Side-chain replacements in a minibinder against a Cellulosimicrobium DUF306 protein

The surface that the minibinder covers on its target, a DUF306 domain-containing protein from Cellulosimicrobium, consists of a largely hydrophobic helix bordered by loops bearing acidic residues and histidines. All structures and binding outcomes described here are computed predictions, with no measured affinities behind them.

Target sequence: MLAVALLASCAGPGADAPARPGEASGPAHTTAAEPVPLPDGAVPATAGALVGRWQPETDYATDPHVVLAEDGTWTGTDGCNVADGTWRVGVEGRLVVTSGGHTEIGCEGEPVPYLLALSSRAGLDGDVLVLVDHDGVELARLERG

Starting binder sequence: MEKRFKVLEPGEQESKDYSLEEFIEFMKKFKINKIMRFKKFLLVFITDKKTGESSFILIRVVN

In silico complex, binder last:
């Protein structure tokens, strides 16, 4: 009877209010939009599946990565700059990420924190996290690290 | 063939689709702090000239 519990959590106004980090409950106001496409082989990611440390499939000496925390916060680096913010994932892997701050030192590597912040949907292709924008364009492929 | 500029901003529901002329006009409101090229994207760090707010955008050029 999980549907009953979901109805109880939809009582509040303003889905954009930062009340419960990491929680997937959104406003009923969200239109039943067509799902953002995921690449073939990827299934929508859940919050539990996203918690942890993610890094590019390519090895970089600068060790770019993000850490998604259970409390709905994230931290990360592109190898030279640090960034942080909040994250939540809803039905069908619909991802909402905010970015709070960053430094602006250039270095080579994959800009993982910014790709995360630009993503609209998360999927899992086996053990690989696939991030896409709202047009279904793949932004990143990440493995646990 | 006319090039299109797909611009993705953090927190936006859709990318914006600009001609070259529209893209140039859009970019006038920003000070460019840094540009990173990554795969088929340009990641551009910007400051809004009027508000002073810093942010970033992702640009993909398509035909």
């Amino acid at each position: 009877m999980l549907a009953v519990a979901l109805l109880a959590s939809c009582a509040g106004p303003g889905a954009d209010a930062p009340a419960r980090p990491g929680e997937a409950s959104g406003p009923a106001h969200t239109t039943a939009a067509e799902p953002v496409p995921l690449p073939d082989g990827a299934v929508p990611a859940t919050a539990g599946a996203l918690v942890g440390r993610w890094q590019p499939e390519t090895d970089y000496a600068t060790d770019p990565h993000v850490v998604l925390a259970e409390d709905g916060t994230w931290t990360g680096t592109d190898g030279c700059n640090v960034a942080d913010g909040t994250w939540r994932v809803g039905v069908e892997g619909r991802l909402v990420v905010t970015s709070g701050g960053h430094t602006e030192i250039g270095c080579e590597g994959e800009p993982v924190p910014y790709l995360l912040a630009l993503s609209s949907r998360a999927g899992l292709d086996g053990d690989v996290l696939v991030l896409v924008d709202h047009d279904g364009v793949e932004l990143a492929r990440l493995e646990r690290g | 063939m006319e090039k299109r500029f797909k611009v993705l901003e953090p927190g936006e529901q859709e990318s914006k689709d600009y001609s070259l002329e529209e893209f140039i006009e859009f970019m006038k409101k920003f000070k460019i702090n840094k540009i990173m090229r990554f795969k088929k994207f340009l990641l551009v760090f910007i400051t809004d000239k009027k508000t002073g707010e810093s942010s970033f955008i992702l640009i993909r050029v398509v035909n």

The binder lays a β-sheet across target Pro111 and the helical residues Tyr114, Leu115, Ala117 and Leu118, while one of its loops meets target Asp133, His134 and Asp135. The binder has 63 residues, so every higher number belongs to the target. Each mutant is made from, and compared with, the working design, meaning the best design so far.

The first mutant, Q13L/E14T/F56H, alters binder Gln13 and Glu14, both against target His134, and Phe56, a strand residue covering Ser99, Tyr114, Ala117 and Leu118. It ranks lower. Thr14 takes over the backbone hydrogen bond to His134, and His56 bonds to the Tyr114 backbone but leaves Ser99 and Ala117. A smaller, polar ring may suit this helix less well.

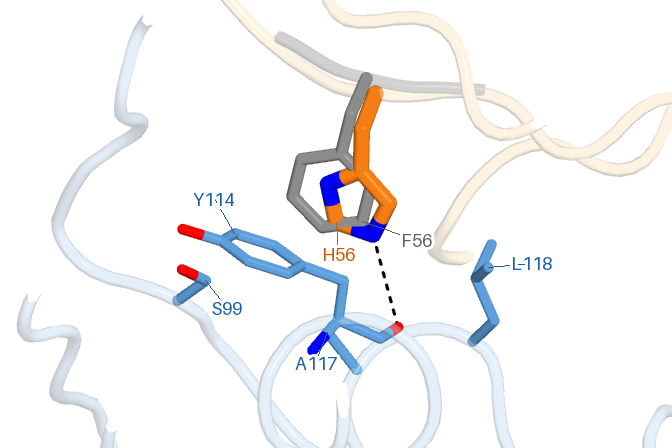
F56H beside target Ser99, Tyr114, Ala117 and Leu118, with the old side chain gray, the new one orange and target residues blue. Here and below, any dashes link polar atoms that lie close in one sampled model; a bond that most other predictions lack is treated as absent in the text.

In L8Y/Q13S/F56I, Gln13 and Phe56 change along with Leu8, which rests on target Leu118 and Asp133. The calculation disfavors the combination. The binder shifts, and Ile56 lies against Ile105 and Tyr114, away from Ala117 and Leu118. A Tyr8 hydrogen bond to Asp133 and new Lys6 salt bridges apparently fail to compensate.

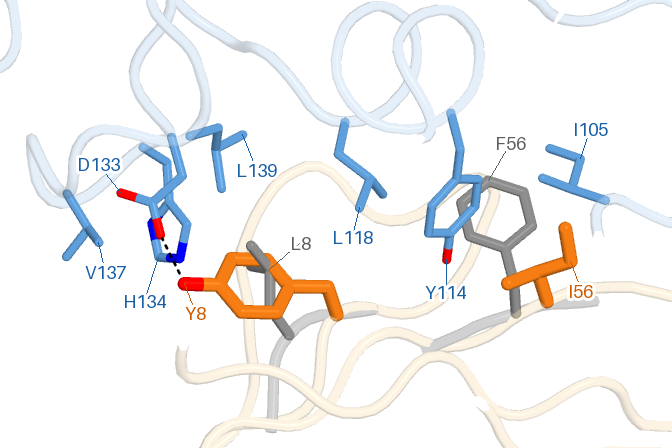
F56I and L8Y with target Ile105, Tyr114, Leu118 and Asp133.

L8I/F38I/F41I replaces Leu8 and two rings on the sheet: Phe38, over target Glu110, Pro111 and Leu115, and Phe41, over Val137 and Leu139. Predicted binding is essentially unchanged, and the starting design stays. Ile38 and Ile41 cover less of the target, perhaps offset by gains such as Ile8 reaching His134.

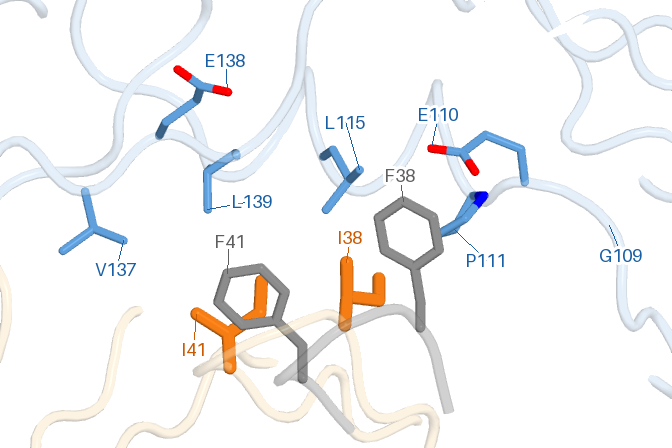
F38I and F41I with target Pro111, Leu115, Val137 and Leu139.

E14K/F38V/L43Y changes Glu14 beside His134, Phe38 over Pro111, and Leu43, which sits on Pro111 and Tyr114. This is a poorer predicted binder. It docks differently, with Val38 on Tyr114 and Tyr43 bonded to the Gly109 backbone, possibly because the redistributed bulk no longer fits around Pro111.

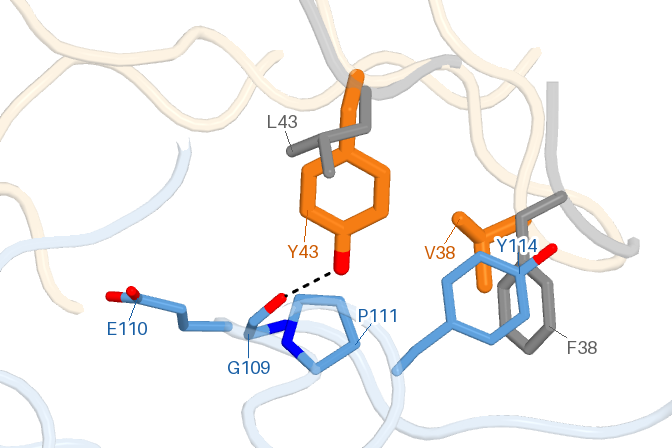
F38V and L43Y near target Gly109, Pro111 and Tyr114, with the old binder laid onto the new pose.

E14F/F38I/F56W revisits the residues facing His134, Pro111 and the helix. It ranks far lower, and no reliable bound arrangement emerges. Tryptophan may be too large for position 56, but there are no dependable contacts to confirm this.

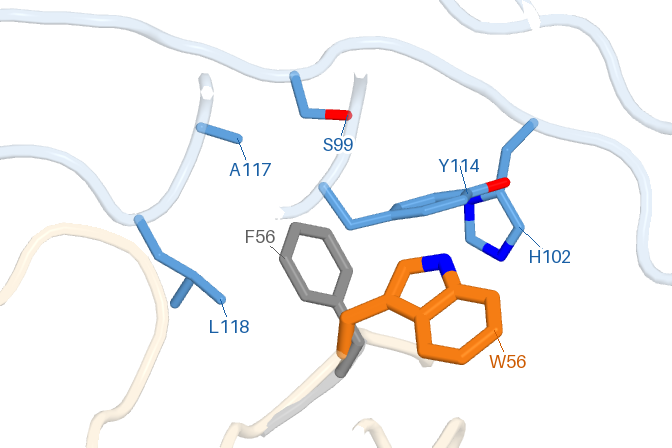
F56W laid onto the earlier pose, beside target Tyr114, Ala117 and Leu118.

S15I/K34R/I46V replaces Ser15, a loop residue hydrogen-bonded to target Asp135, Lys34, which grazes Glu104 to Gly106, and Ile46, which has no stable contact. The mutant is predicted to boost binding and becomes the working design. Ile15 spreads across Asp133, His134 and Asp135, Arg34 rests on Gly106, and Val46 only brushes Glu104. Binder Glu12 gains a backbone hydrogen bond to His134, and Asn33 bonds to Glu104. Closer packing on both flanking loops is a plausible cause, though no replacement is isolated.

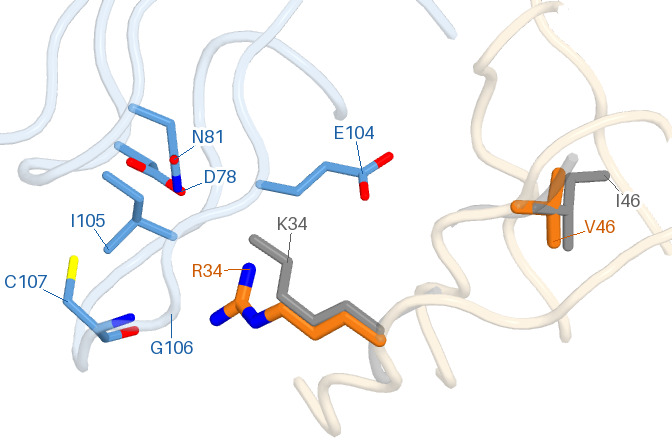
K34R and I46V with target Glu104, Ile105 and Gly106.

Q13H/F45Y/F56M alters Gln13, now only skimming His134, Phe56 on the helix, and Phe45, which covers target His102, Glu104 and Tyr114. The calculation strongly disfavors it and cannot place the binder with confidence. Disturbing both rings around Tyr114 may be responsible.

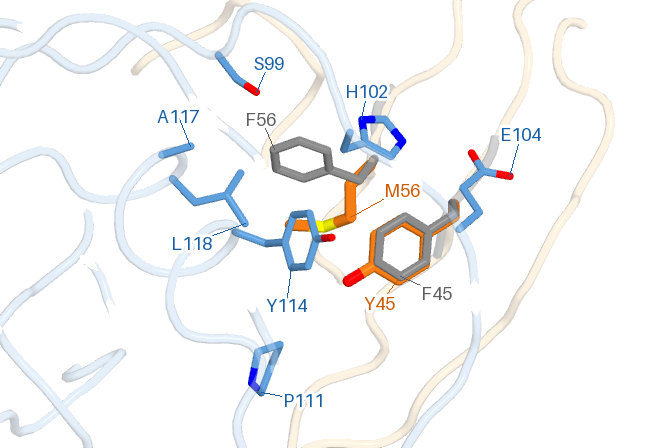
F45Y and F56M laid onto the earlier pose, beside target His102, Glu104 and Tyr114.

In P10A/F38S/S54K, the outgoing residues are Pro10 on Leu118, Phe38 on the Pro111 patch, and Ser54 at the fringe of His102 and Glu104. The ranking hardly moves, and the mutant is not kept. Ser38 has no lasting contact, and Ala10 and Lys54 make only glancing ones. Binder Phe41 reaches Leu115, Leu58 reaches Leu139 and Arg60 pairs with Asp133, which may make up for the missing ring.

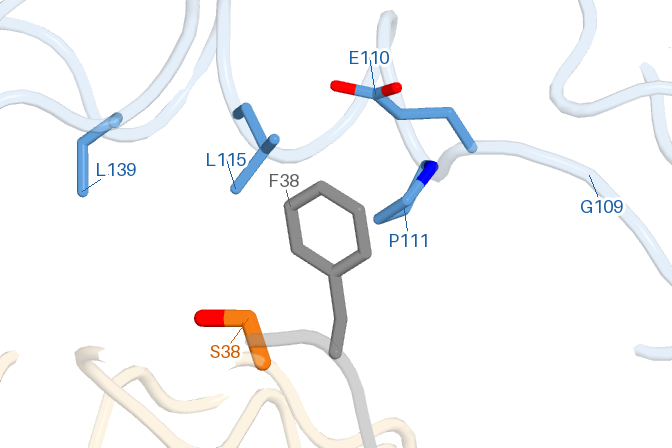
F38S with target Glu110, Pro111 and Leu115.

L8K/I15V/F38I puts a charge in place of Leu8, on Leu118 and Asp133, and trims the residues over His134 and Pro111. These replacements are predicted to diminish binding. Lys8 bonds to the Leu118 backbone, but Val15 loses His134 and Ile38 retains only Pro111, so thinner packing may outweigh the new bond.

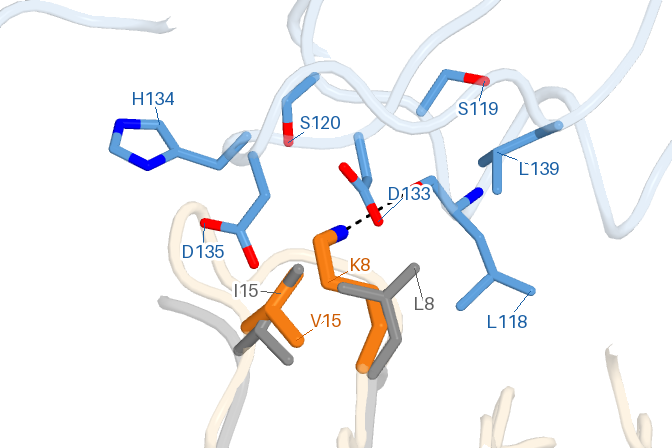
I15V and L8K with target Leu118, Asp133, His134 and Asp135.

K39V/F41V/F56Y changes Lys39, marginally touching Leu139, Phe41 on Val137 and Leu139, and Phe56 on the helix. It is a much poorer predicted binder, with no trustworthy placement. Either an awkward hydroxyl at 56 or lost bulk at 41 could contribute.

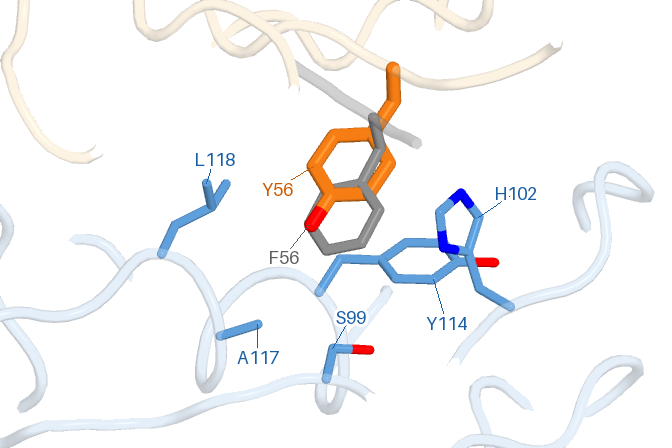
F56Y with target Tyr114, Ala117 and Leu118.

L8N/Q13N/K40G replaces Leu8, on Leu118 and Asp133, and the loop residues Gln13 and Lys40, which skim His134 and Val137 respectively. Strongly favored by the calculation, it becomes the working design. Asn8 stays against Leu118 and hydrogen-bonds to its backbone, while Asn13 remains peripheral and Gly40 has no stable contact. A short, neutral amide may suit this end of the helix, and glycine may ease the binder's turn. Lys8 also bonded to that backbone in a lower-ranked mutant, so the bond alone guarantees nothing.

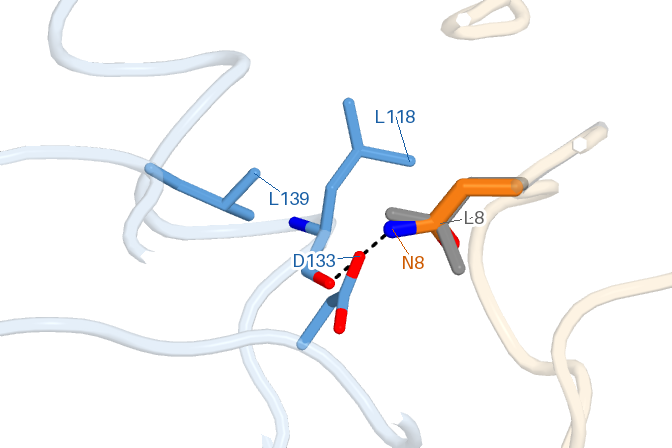
L8N with target Leu118, Asp133 and Leu139.

R34M/F56S/R60L exchanges Arg34 on Gly106, Arg60 on Val137, and Phe56, which now spans His102 and the helix. Predicted binding falls sharply, and the binder's position becomes uncertain. Serine presumably cannot cover the hydrophobic surface beneath the ring, although the arginines may matter too.

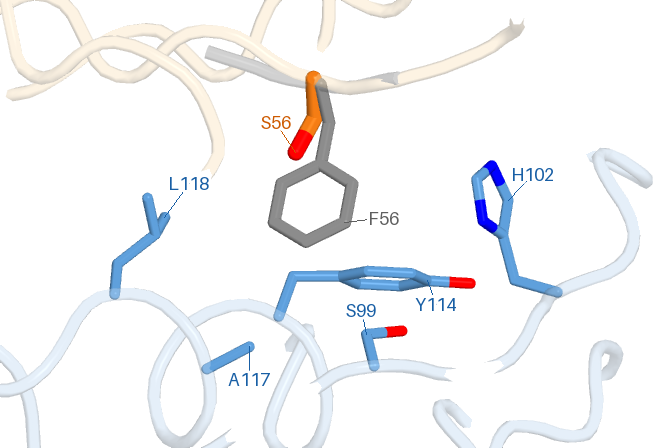
F56S laid onto the earlier pose, beside target His102, Tyr114 and Leu118.

I15G/R34H/K39Y alters Ile15 on the His134 loop, Arg34 on Gly106, and Lys39, now grazing Glu110. The mutant ranks much lower. It sits differently, and none of the new residues holds a contact, suggesting that packing on the flanking loops helps orient the sheet.

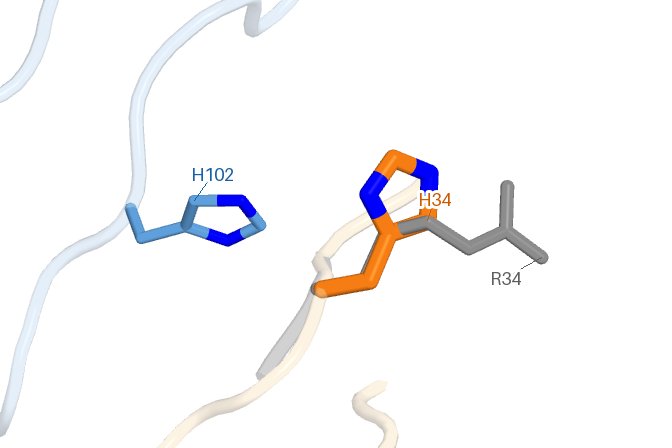
R34H and target His102, with the old binder laid onto the new pose.

N8L/N13Q/G40D reverts Asn8, bonded to Leu118, and Asn13, near His134, and puts aspartate at the noncontacting Gly40. It is heavily disfavored by the calculation. Leu8 regains Asp133 but lacks the backbone bond, Phe41 moves from Val137 and Leu139 to Leu115, and Arg60 forms a salt bridge with Asp133. Both the lost bond and the altered turn are plausible causes.

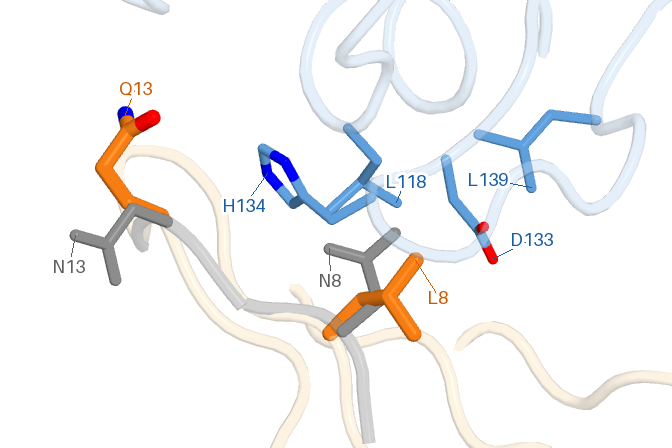
N8L and N13Q with target Leu118, Asp133 and His134.

R34T/F41N/F45V shrinks Arg34 on Gly106, Phe41 on Val137 and Leu139, and Phe45 on His102, Glu104 and Tyr114. A poorer predicted binder results. Thr34 bonds to the Glu104 backbone, but Asn41 disengages and Val45 keeps only Glu104, so lost aromatic packing probably dominates.

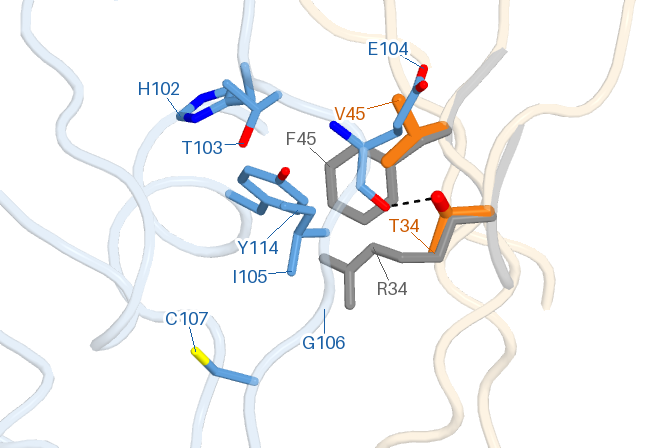
F45V and R34T with target His102, Glu104, Gly106 and Tyr114.

E12Y/F41Y/F45Q changes the same two rings and Glu12, which has a backbone hydrogen bond to His134. The set is predicted to diminish binding greatly. Tyr12 loses contact, although Asn13 picks up the His134 bond and Tyr41 bonds to the Leu139 backbone. Gln45 keeps only Glu104 and Phe56 leaves Ala117, again suggesting that polar bonds do not replace helix coverage.

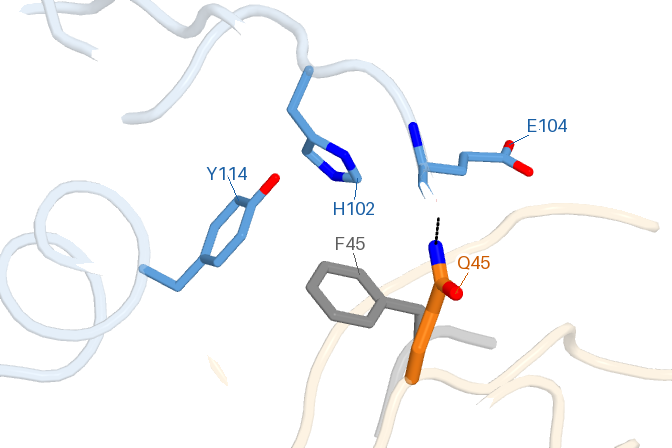
F45Q with target His102, Glu104 and Tyr114.

N8L/N13Q/M36F repeats the reversions beside Leu118 and His134, this time retaining Gly40 and replacing Met36 on Pro111. It ranks far lower. Phe36 still covers Pro111 and Arg60 pairs with Asp133, while Leu8 touches Leu118 and His134 without the backbone bond. The shared reversions implicate the asparagines, more plausibly Asn8 given its contacts.

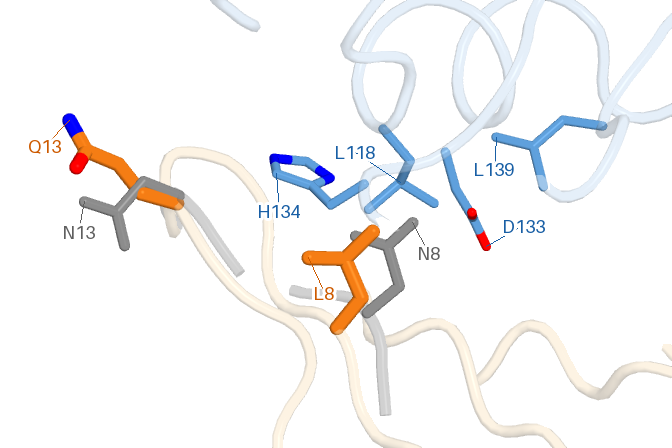
N8L and N13Q beside target Leu118, Asp133, His134 and Leu139.

N8F/F38Y/L58N replaces Asn8 and Leu58, both on Leu118, and Phe38 on the Pro111 patch. The calculation disfavors it by a wide margin. Tyr38 adds a hydrogen bond to Glu110, and Phe8 and Asn58 still touch Leu118, but the bond to its backbone is gone. Leu43 also leaves Tyr114 and Phe56 leaves His102, suggesting a looser central fit.

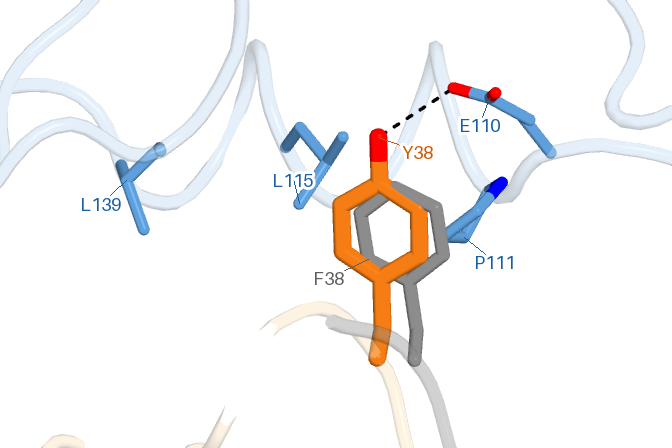
F38Y with target Glu110, Pro111, Leu115 and Leu139.

E9R/P10K/F38Y combines the same replacement over Pro111 with changes to Glu9, which grazes Leu118, and Pro10, which rests on it. The mutant ranks about level with the working design and is not adopted. Lys10 bonds to the Ser99 and Gly100 backbones, and Tyr38 to Glu110 and the Leu139 backbone, while Arg60 leaves Val137. The contacts do not explain why the added bonds bring no gain.

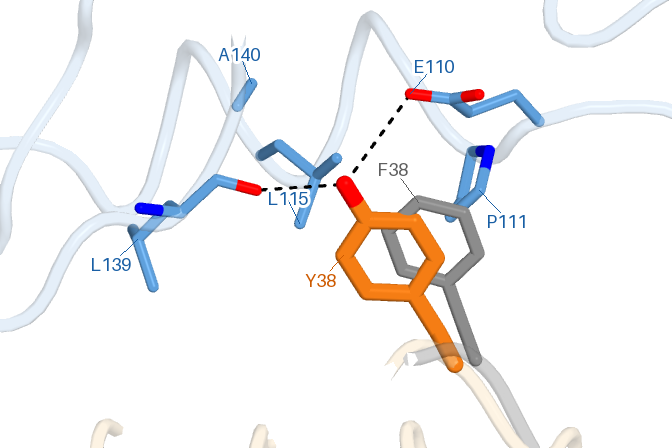
F38Y with target Glu110, Pro111, Leu139 and Ala140.

The best design overall carries L8N/Q13N/S15I/K34R/K40G/I46V. It ranks far higher than the start, and its interface is predicted with confidence.

Final binder sequence: MEKRFKVNEPGENEIKDYSLEEFIEFMKKFKINRIMRFKGFLLVFVTDKKTGESSFILIRVVN

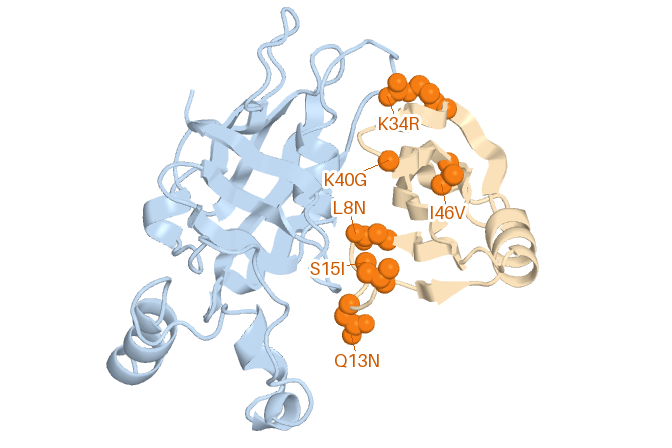
The final complex, with the target pale blue, the binder pale orange and side chains that differ from the start as orange spheres.

Because replacements always come in groups, preferences at single positions remain inferences. The predictions favor a hydrophobic sheet over the target helix and Pro111, with phenylalanine at binder positions 45 and 56, supported by Met36, Leu43 and Leu58. Every mutant altering either ring ranks lower. Position 38 is more permissive, accepting isoleucine, serine or tyrosine in some combinations, while position 41 appears to prefer a sizeable hydrophobic side chain facing target Val137 and Leu139.

At the rim, the predictions favor Asn8 bonded to the target's Leu118 backbone, Ile15 across the His134 loop and Arg34 against Gly106, accompanied by Asn13, Gly40 and Val46. They argue against bulky hydrophobic residues in place of Asn8, against shortening Ile15, and against trading central packing for extra hydrogen bonds or salt bridges.